# Reshaping an antibody Fv against a bacterial Fe(2+)-trafficking protein

The target is the probable Fe(2+)-trafficking protein of Pseudomonas syringae pv. syringae.

Target sequence: MTRTVMCRKYKEELPGLERAPYPGAKGEDIFNHVSQKAWADWQKHQTLLINERRLNMMNAEDRKFLQTEMDKFLSGEEYAQAEGYVPPEK

Starting Fv, numbered sequentially along each chain: VH: QITLKESGPTLVKPTQTLTLTCTVSGFSLTLNHVHWIRQPPGKALEWLGVIAFNGNTNYNAAFMSRLTITKDNSKNQVVLTMNNMDPVDTATYYCARSAISDLYFDYWGQGTLVTVSS VL: DIQMTQSPSSLSASVGDRVTITCKASQDIDDFLAWYQQKPGKAPKLLIYDASSRATGVPDRFSGSGYGTDFTFTISSLQPEDIATYFCQQGYSVPLTFGQGTKLEIK

Predicted structure:
Amino acid sequence: MTRTVMCRKYKEELPGLERAPYPGAKGEDIFNHVSQKAWADWQKHQTLLINERRLNMMNAEDRKFLQTEMDKFLSGEEYAQAEGYVPPEK
Amino acid sequence: QITLKESGPTLVKPTQTLTLTCTVSGFSLTLNHVHWIRQPPGKALEWLGVIAFNGNTNYNAAFMSRLTITKDNSKNQVVLTMNNMDPVDTATYYCARSAISDLYFDYWGQGTLVTVSS
Amino acid sequence: DIQMTQSPSSLSASVGDRVTITCKASQDIDDFLAWYQQKPGKAPKLLIYDASSRATGVPDRFSGSGYGTDFTFTISSLQPEDIATYFCQQGYSVPLTFGQGTKLEIK
């Protein structure tokens, strides 16, 4: 059984997460406004960013960078690209 | 439901090696960090170390000469090994989760008391 | 290593009282500060993260504030179930470190 949310990133009603991915208001915002698909796409992009940019998650500035990129990605704003990514040609 | 559970021996003799297993459920070890933290009776929490989502480790310098953390992502298991145990290492040992982009412990195991005595 | 100095070490208050606990970091940790509640024989429970954000399911009588080195945790109206030890924890850099705790008792 799958609840749906109006996904902020894809601007359509899509299946939502089964539970908030973070504690508190940030997690509630994602739970209420970010689809399973958008979250899964972020998880893939997050892993690419960490690996390609050699981020150290024990470093506070790298964690801040990643949190900022999550917010951009999930809102539909421009976000940092992984090394070697080639956007589809328009 | 997200859970973590510590298992292993509760009594260890001095100089022996402690091995504890943290079995997790409800989240992926490839998308989260798992930490080991201990609490001596009546004392403050001590962070021992972390195994990150990608398998990298970071250890508290006070313990790093005798501490190893490993994981098996497919078995949902994180393993703490601590060599050369001493009575001062008597504590409740916890595993705890943090998200990739932070270092706060939003889910904890119930803890297991490990007593080190002759 | 970043030392977390917590005060007071213990306190006693009545139901309905406002309770304040402080935590001081030995260096600037921005807002990377969490507060935990620990009841006897139990694991800690995350109450506050990022200095002021409440974790899921945490009553709004619990709050936190601060930035840099000086942090405050407040219970606006103490309840009987709030008897516990409270810890701060810096999440800025490894090794992660905790305050010594504040034991809260009801008069």

All structures here are computed, so read every effect on binding as a prediction rather than a measurement.

## Heavy CDR-H2 and CDR-H3

The first variant combines heavy V50D, A99M and I100G. In the starting design, our initial reference, heavy V50 rests against target M58, heavy A99 against target Y22, and heavy I100 against target Q46 and M57. The combination is predicted to impair binding severely and is dropped. Its modeled complex is too uncertain to show new contacts, and no single replacement can be blamed.

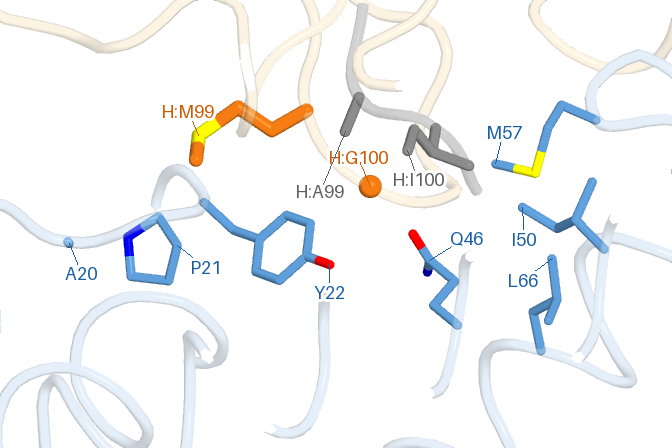
Heavy I100G and A99M near target Y22, Q46 and M57, with old side chains in gray, new ones in orange and target residues in blue. Dashes in these pictures mark polar contacts in a single prediction; a bond that most other predictions lack is treated as absent in the text.

Heavy V50D alone changes the CDR-H2 valine beside target M58. It is expected to reduce affinity, so valine stays. The aspartate only grazes M58, and a likely cost is placing a charge, which prefers water, next to a nonpolar methionine.

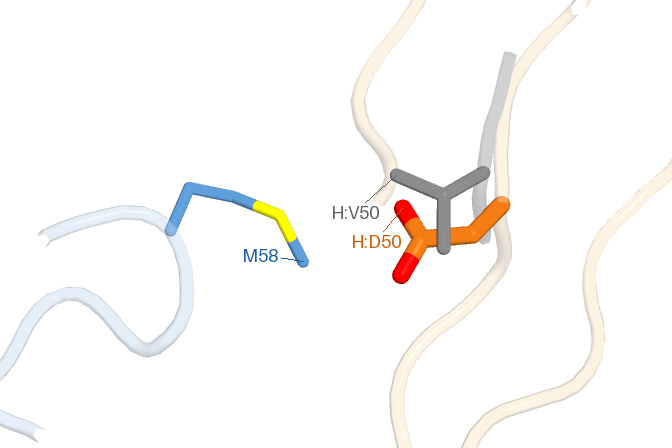
Heavy V50D beside target M58.

Next come heavy S101I and D102L in CDR-H3, with light G91E in CDR-L3. Heavy S101 makes a backbone hydrogen bond to target Q67, light G91 makes one to target R63, and heavy D102 skims target Y22, R63 and Q67. Together the replacements are predicted to improve binding slightly, and this variant becomes the reference. Both backbone bonds persist. Heavy I101 lies against target Y22, L66, Q67 and M70, heavy L102 meets target Y22, and heavy Y104 reaches target P23. The added nonpolar contact may help, but the credit cannot be divided.

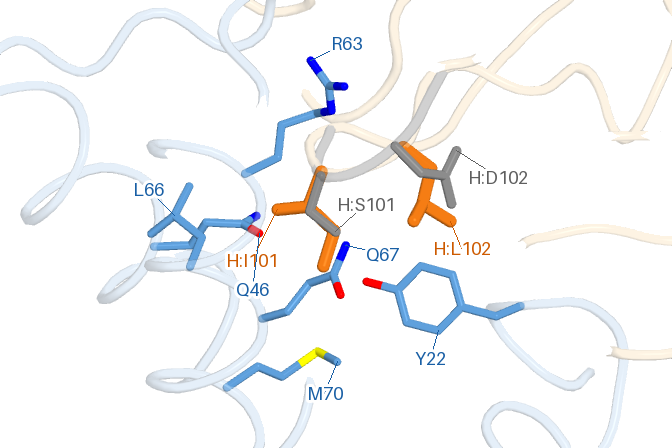
Heavy S101I and D102L among target Y22, L66, Q67 and M70.

Heavy I100L moves the branch point of a side chain touching target Q46 and M57. Expected affinity hardly changes, and isoleucine is retained. Leucine keeps those contacts and adds target I50, while heavy L31 loses target Q43. The site seems to accept either hydrophobic shape.

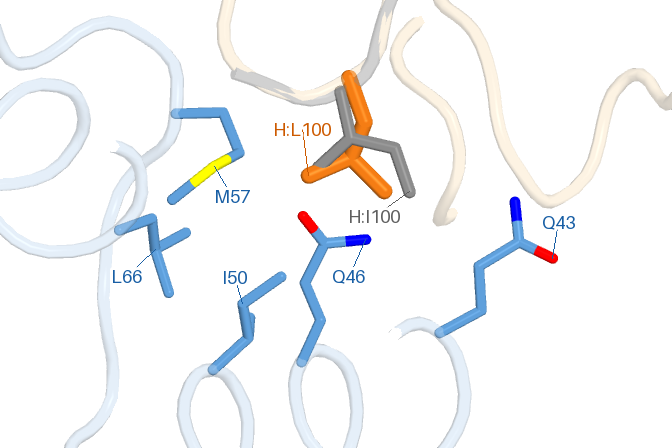
Heavy I100L with target Q46, I50 and M57.

Heavy I101G removes the side chain lying against target Y22, L66, Q67 and M70. Binding is predicted to stay about the same, and the reference stands. Glycine makes only faint contact with target R63, L66 and Q67, which suggests that the isoleucine's broad contact brings little net benefit.

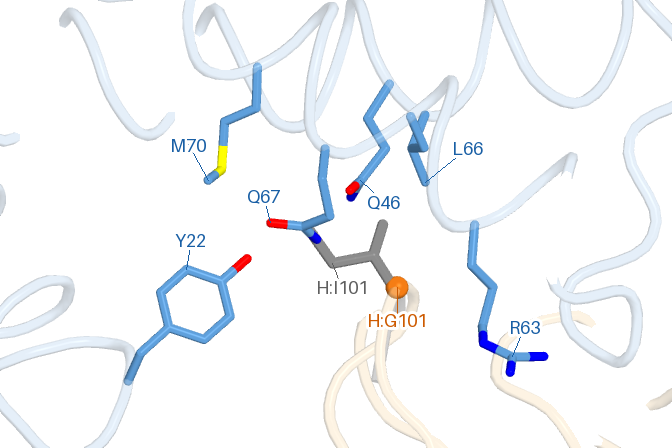
Heavy I101G facing target Y22, L66, Q67 and M70.

Heavy I101D puts an acid in place of that same isoleucine, whose contacts include the backbone bond to target Q67. This replacement is expected to enhance affinity and is carried forward. Aspartate preserves the backbone bond, sits against target Y22 and Q67, and adds a hydrogen bond to Y22. Nearby, heavy I100 shifts from target M57 to I50. A polar partner for the tyrosine plausibly offers more than bulk does.

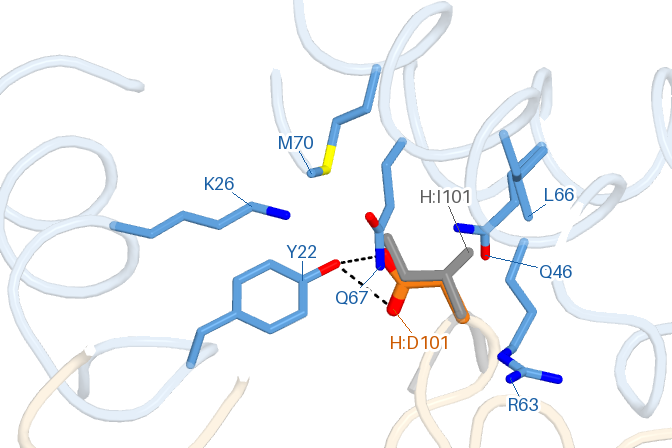
Heavy I101D near target Y22, K26 and Q67.

In CDR-H2, heavy F53I exchanges the ring that leans on target I50 for a branched aliphatic group. The exchange is predicted to impair binding greatly, so phenylalanine remains. Isoleucine finds no lasting contact with the target, and contacts gained by heavy Q1 and I100 do not compensate. The position probably needs the reach and flat face of a ring.

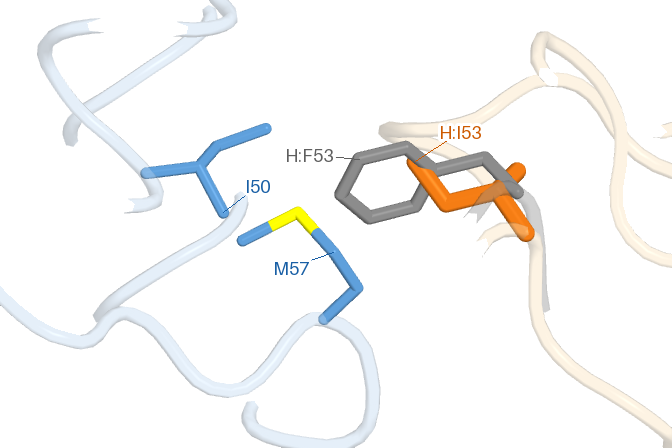
Heavy F53I near target I50 and M57.

Back in CDR-H3, heavy L102S shortens the residue resting on target Y22. The variant is predicted to improve binding and becomes the reference. Serine merely brushes target R63, and heavy V50 loses its contact with target M58, so the contacts do not explain the gain. A small polar residue may simply suit this part of the loop better than leucine.

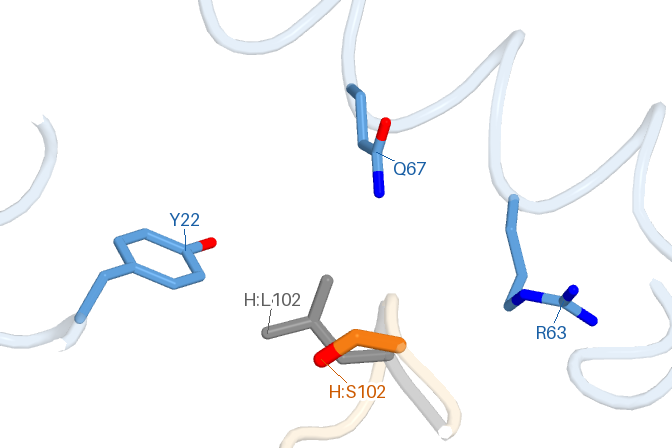
Heavy L102S with target Y22, R63 and Q67.

## Around target P23 and the stretch from M57 to K64

Light A55H enlarges a CDR-L2 alanine in marginal contact with target P23 and G24. It is expected to reduce affinity sharply and is not kept. Histidine settles against P23, while the reference's backbone hydrogen bond from heavy G26 to target R19 disappears. That bond also vanishes in tolerated variants, so a likelier cause may be that the larger side chain disturbs the local fit.

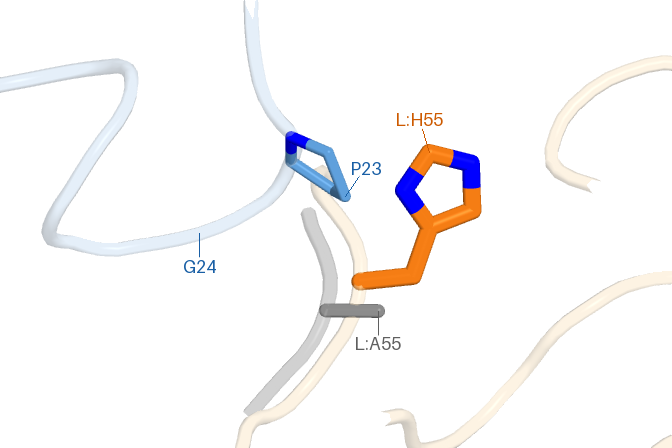
Light A55H beside target P23 and G24.

Another variant joins heavy S102D with light D30W and E91W. In the reference, heavy S102 brushes target R63, light D30 forms a salt bridge with target K64, and light E91 has its backbone bond to target R63. Predicted binding is essentially unchanged, and none is adopted. Light W30 trades the salt bridge for contact with target A60, E61 and K64, while heavy D102 stays at the fringe. Light W91 keeps the backbone bond, as glycine and glutamate do, so that bond appears indifferent to the side chain.

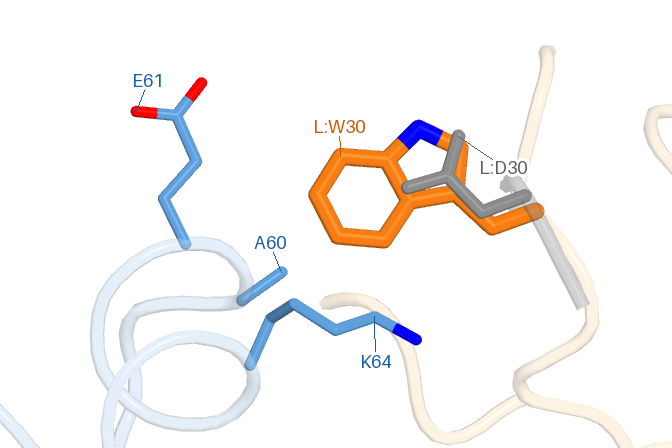
Light D30W alongside target A60, E61 and K64.

Heavy A52W places a large ring where a CDR-H2 alanine just reaches target M58. It is predicted to impair binding, though with some doubt, and alanine stays. Tryptophan contacts target M57 and M58, but heavy H33 loses M58, heavy I100 loses target I50, and the bond to target R19 goes. The ring may displace existing contacts as it makes its own.

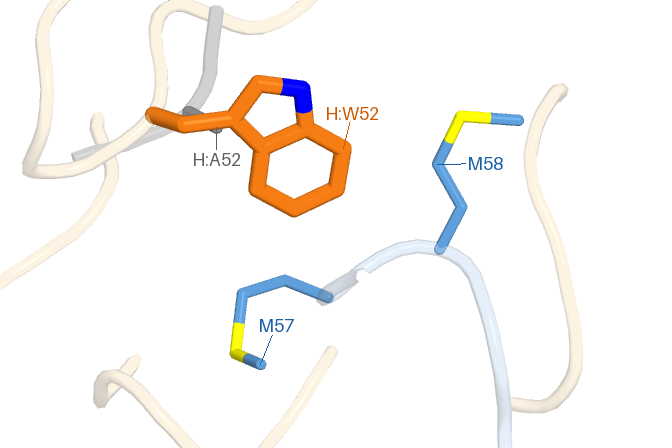
Heavy A52W next to target M57 and M58.

Light Y92W alters a CDR-L3 tyrosine that covers target A60 and makes a backbone hydrogen bond to target R63. No clear shift in affinity is expected, so the reference holds. Tryptophan keeps both interactions and extends to target E61, while light F32 moves from target A60 to R63. Either aromatic residue seems to serve.

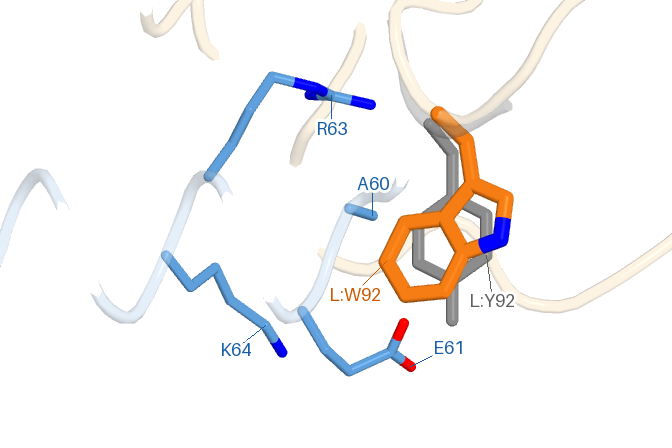
Light Y92W with target A60, E61 and R63.

Heavy L31H, light D30Y and light Y49I are tried together. Heavy L31 scarcely reaches target Q43, light D30 pairs with target K64, and the framework residue light Y49 lies against target P23 and hydrogen bonds to its backbone. The set leaves predicted binding about level and is not carried forward. Heavy H31 now engages Q43, light Y30 has no stable partner, and light I49 keeps only nonpolar contact with P23, joined by light L46. Either the lost polar interactions matter little, or the new contacts offset them.

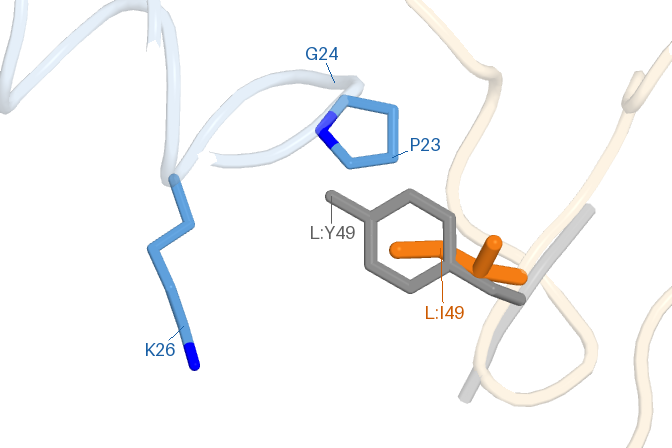
Light Y49I near target P23, G24 and K26.

## CDR-H1, CDR-L1 and neighboring loops

Heavy H33Q replaces a CDR-H1 histidine nestled against target M57 and M58. Affinity is expected to remain similar, and histidine is kept. Glutamine touches both methionines only lightly, suggesting that close contact from this position is dispensable.

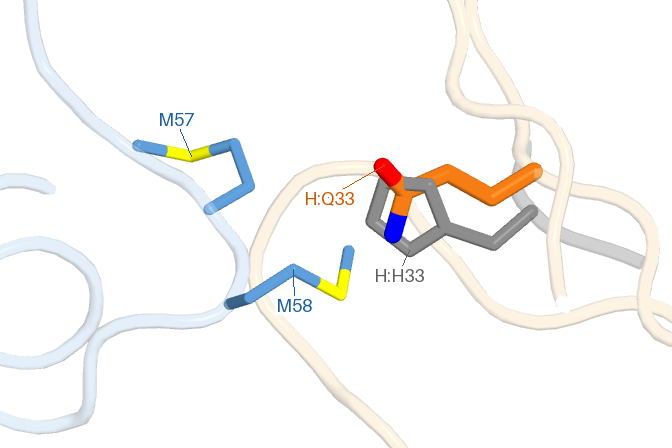
Heavy H33Q beside target M57 and M58.

The next variant carries heavy H33F, heavy L103Q and light D30E. Heavy H33 meets those same methionines, heavy L103 in CDR-H3 contacts target M58 and R63, and light D30 bridges to target K64. This combination is expected to reduce affinity slightly and is set aside. Heavy F33 holds both methionines, whereas heavy Q103 gains a hydrogen bond to R63 but gives up M58. Light E30 keeps the salt bridge while approaching the negative charge of target E61. Lost hydrophobic contact or charge repulsion could account for the small decline.

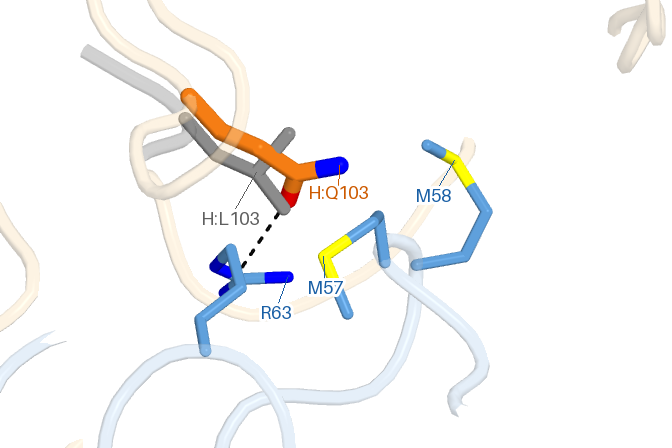
Heavy L103Q among target M57, M58 and R63.

Light F32Y adds a hydroxyl to the CDR-L1 ring over target A60. The predicted effect on binding is negligible, and phenylalanine stays. Tyrosine makes the same contact, with its hydroxyl apparently finding no useful partner.

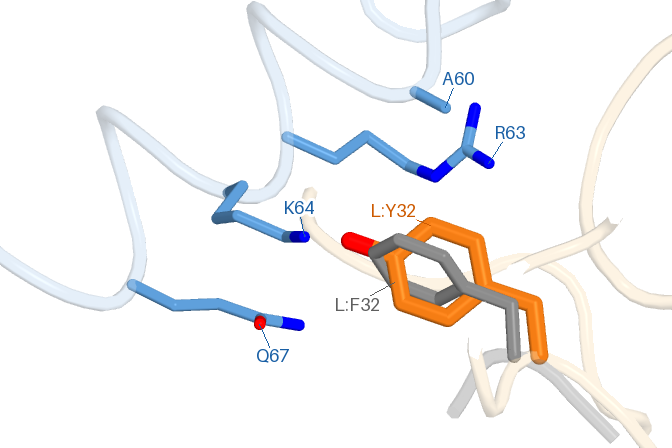
Light F32Y near target A60, R63 and K64.

Heavy F53Y makes the same chemical change in CDR-H2, where the reference's ring now touches target I50 and M57. Expected affinity is about equal, leaving the reference in place. Tyrosine retains M57 but not I50. Set beside heavy F53I, this suggests that a ring able to reach the target matters more than the particular contact with I50.

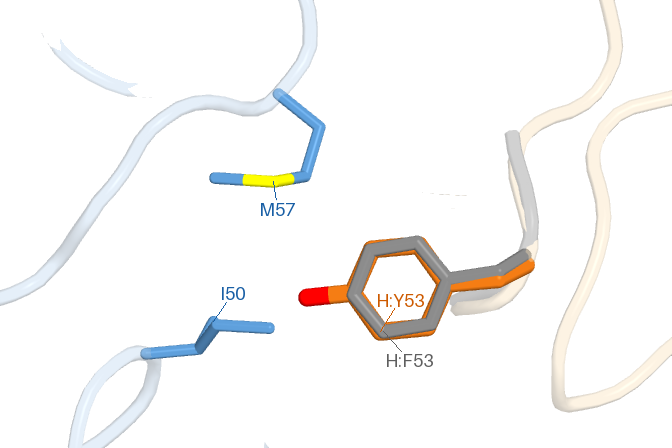
Heavy F53Y with target I50 and M57.

Heavy G26E, L31S and D101L span CDR-H1 and CDR-H3. Heavy G26 has the backbone bond to target R19, heavy L31 skims target Q43, and heavy D101 hydrogen bonds to target Y22 and Q67. Binding is predicted to be much the same, and the replacements are not retained. Heavy E26 adds a salt bridge to R19 but sits near the like charge of target E18, and heavy S31 remains peripheral. Heavy L101 exchanges the hydrogen bonds for contact with target L66 and M70. The new salt bridge might offset the loss of the aspartate, but this variant cannot separate the two effects.

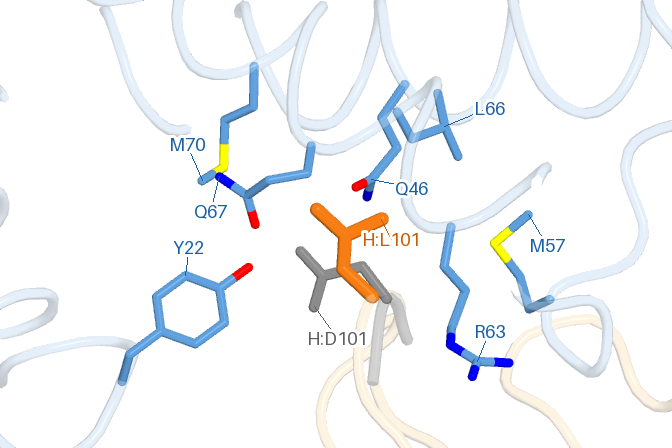
Heavy D101L facing target Y22, L66, Q67 and M70.

## The whole interface

The best design differs from the start by heavy S101D, heavy D102S and light G91E, which together are predicted to improve binding greatly. Its interface is modeled with confidence.

Final Fv: VH: QITLKESGPTLVKPTQTLTLTCTVSGFSLTLNHVHWIRQPPGKALEWLGVIAFNGNTNYNAAFMSRLTITKDNSKNQVVLTMNNMDPVDTATYYCARSAIDSLYFDYWGQGTLVTVSS VL: DIQMTQSPSSLSASVGDRVTITCKASQDIDDFLAWYQQKPGKAPKLLIYDASSRATGVPDRFSGSGYGTDFTFTISSLQPEDIATYFCQQEYSVPLTFGQGTKLEIK

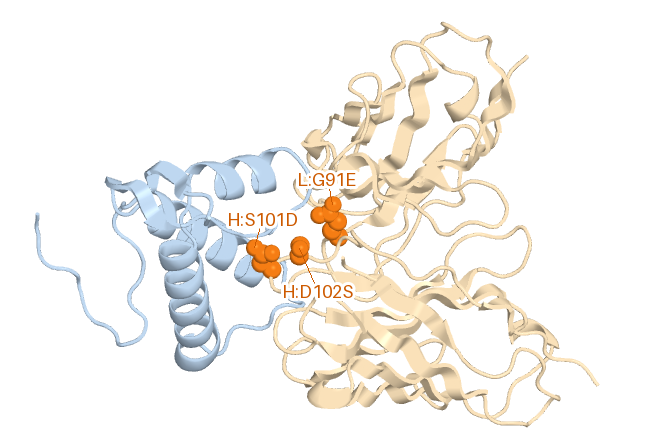
The final complex, with the target in pale blue, the binder in pale orange and the side chains that differ from the start as orange spheres.

Near target Y22 and Q67, the predictions favor a compact, polar stretch of CDR-H3: a hydrogen-bonding aspartate at heavy 101, and serine rather than leucine at heavy 102. Across target I50, M57 and M58, they favor nonpolar partners, with an aromatic ring at heavy 53, isoleucine or leucine at heavy 100, and valine over aspartate at heavy 50. Heavy L103 and light V94 also cover target M58, though neither is tested alone.

In the models, light 91 and 92 hold target R63 through backbone hydrogen bonds that survive every side chain tried, and the glutamate at light 91 has no separately shown benefit. Light 32 and 92 each accept an alternative aromatic ring. Light Y49, light T56 and heavy Y104 line the target loop at P23 and G24, while light D30 pairs with target K64 in a salt bridge that appears replaceable.

The predictions argue against an acid at heavy 50, loss of the ring at heavy 53, histidine in place of the small alanine at light 55, and probably tryptophan at heavy 52. On this target they favor matching the local chemistry over simply adding contact surface.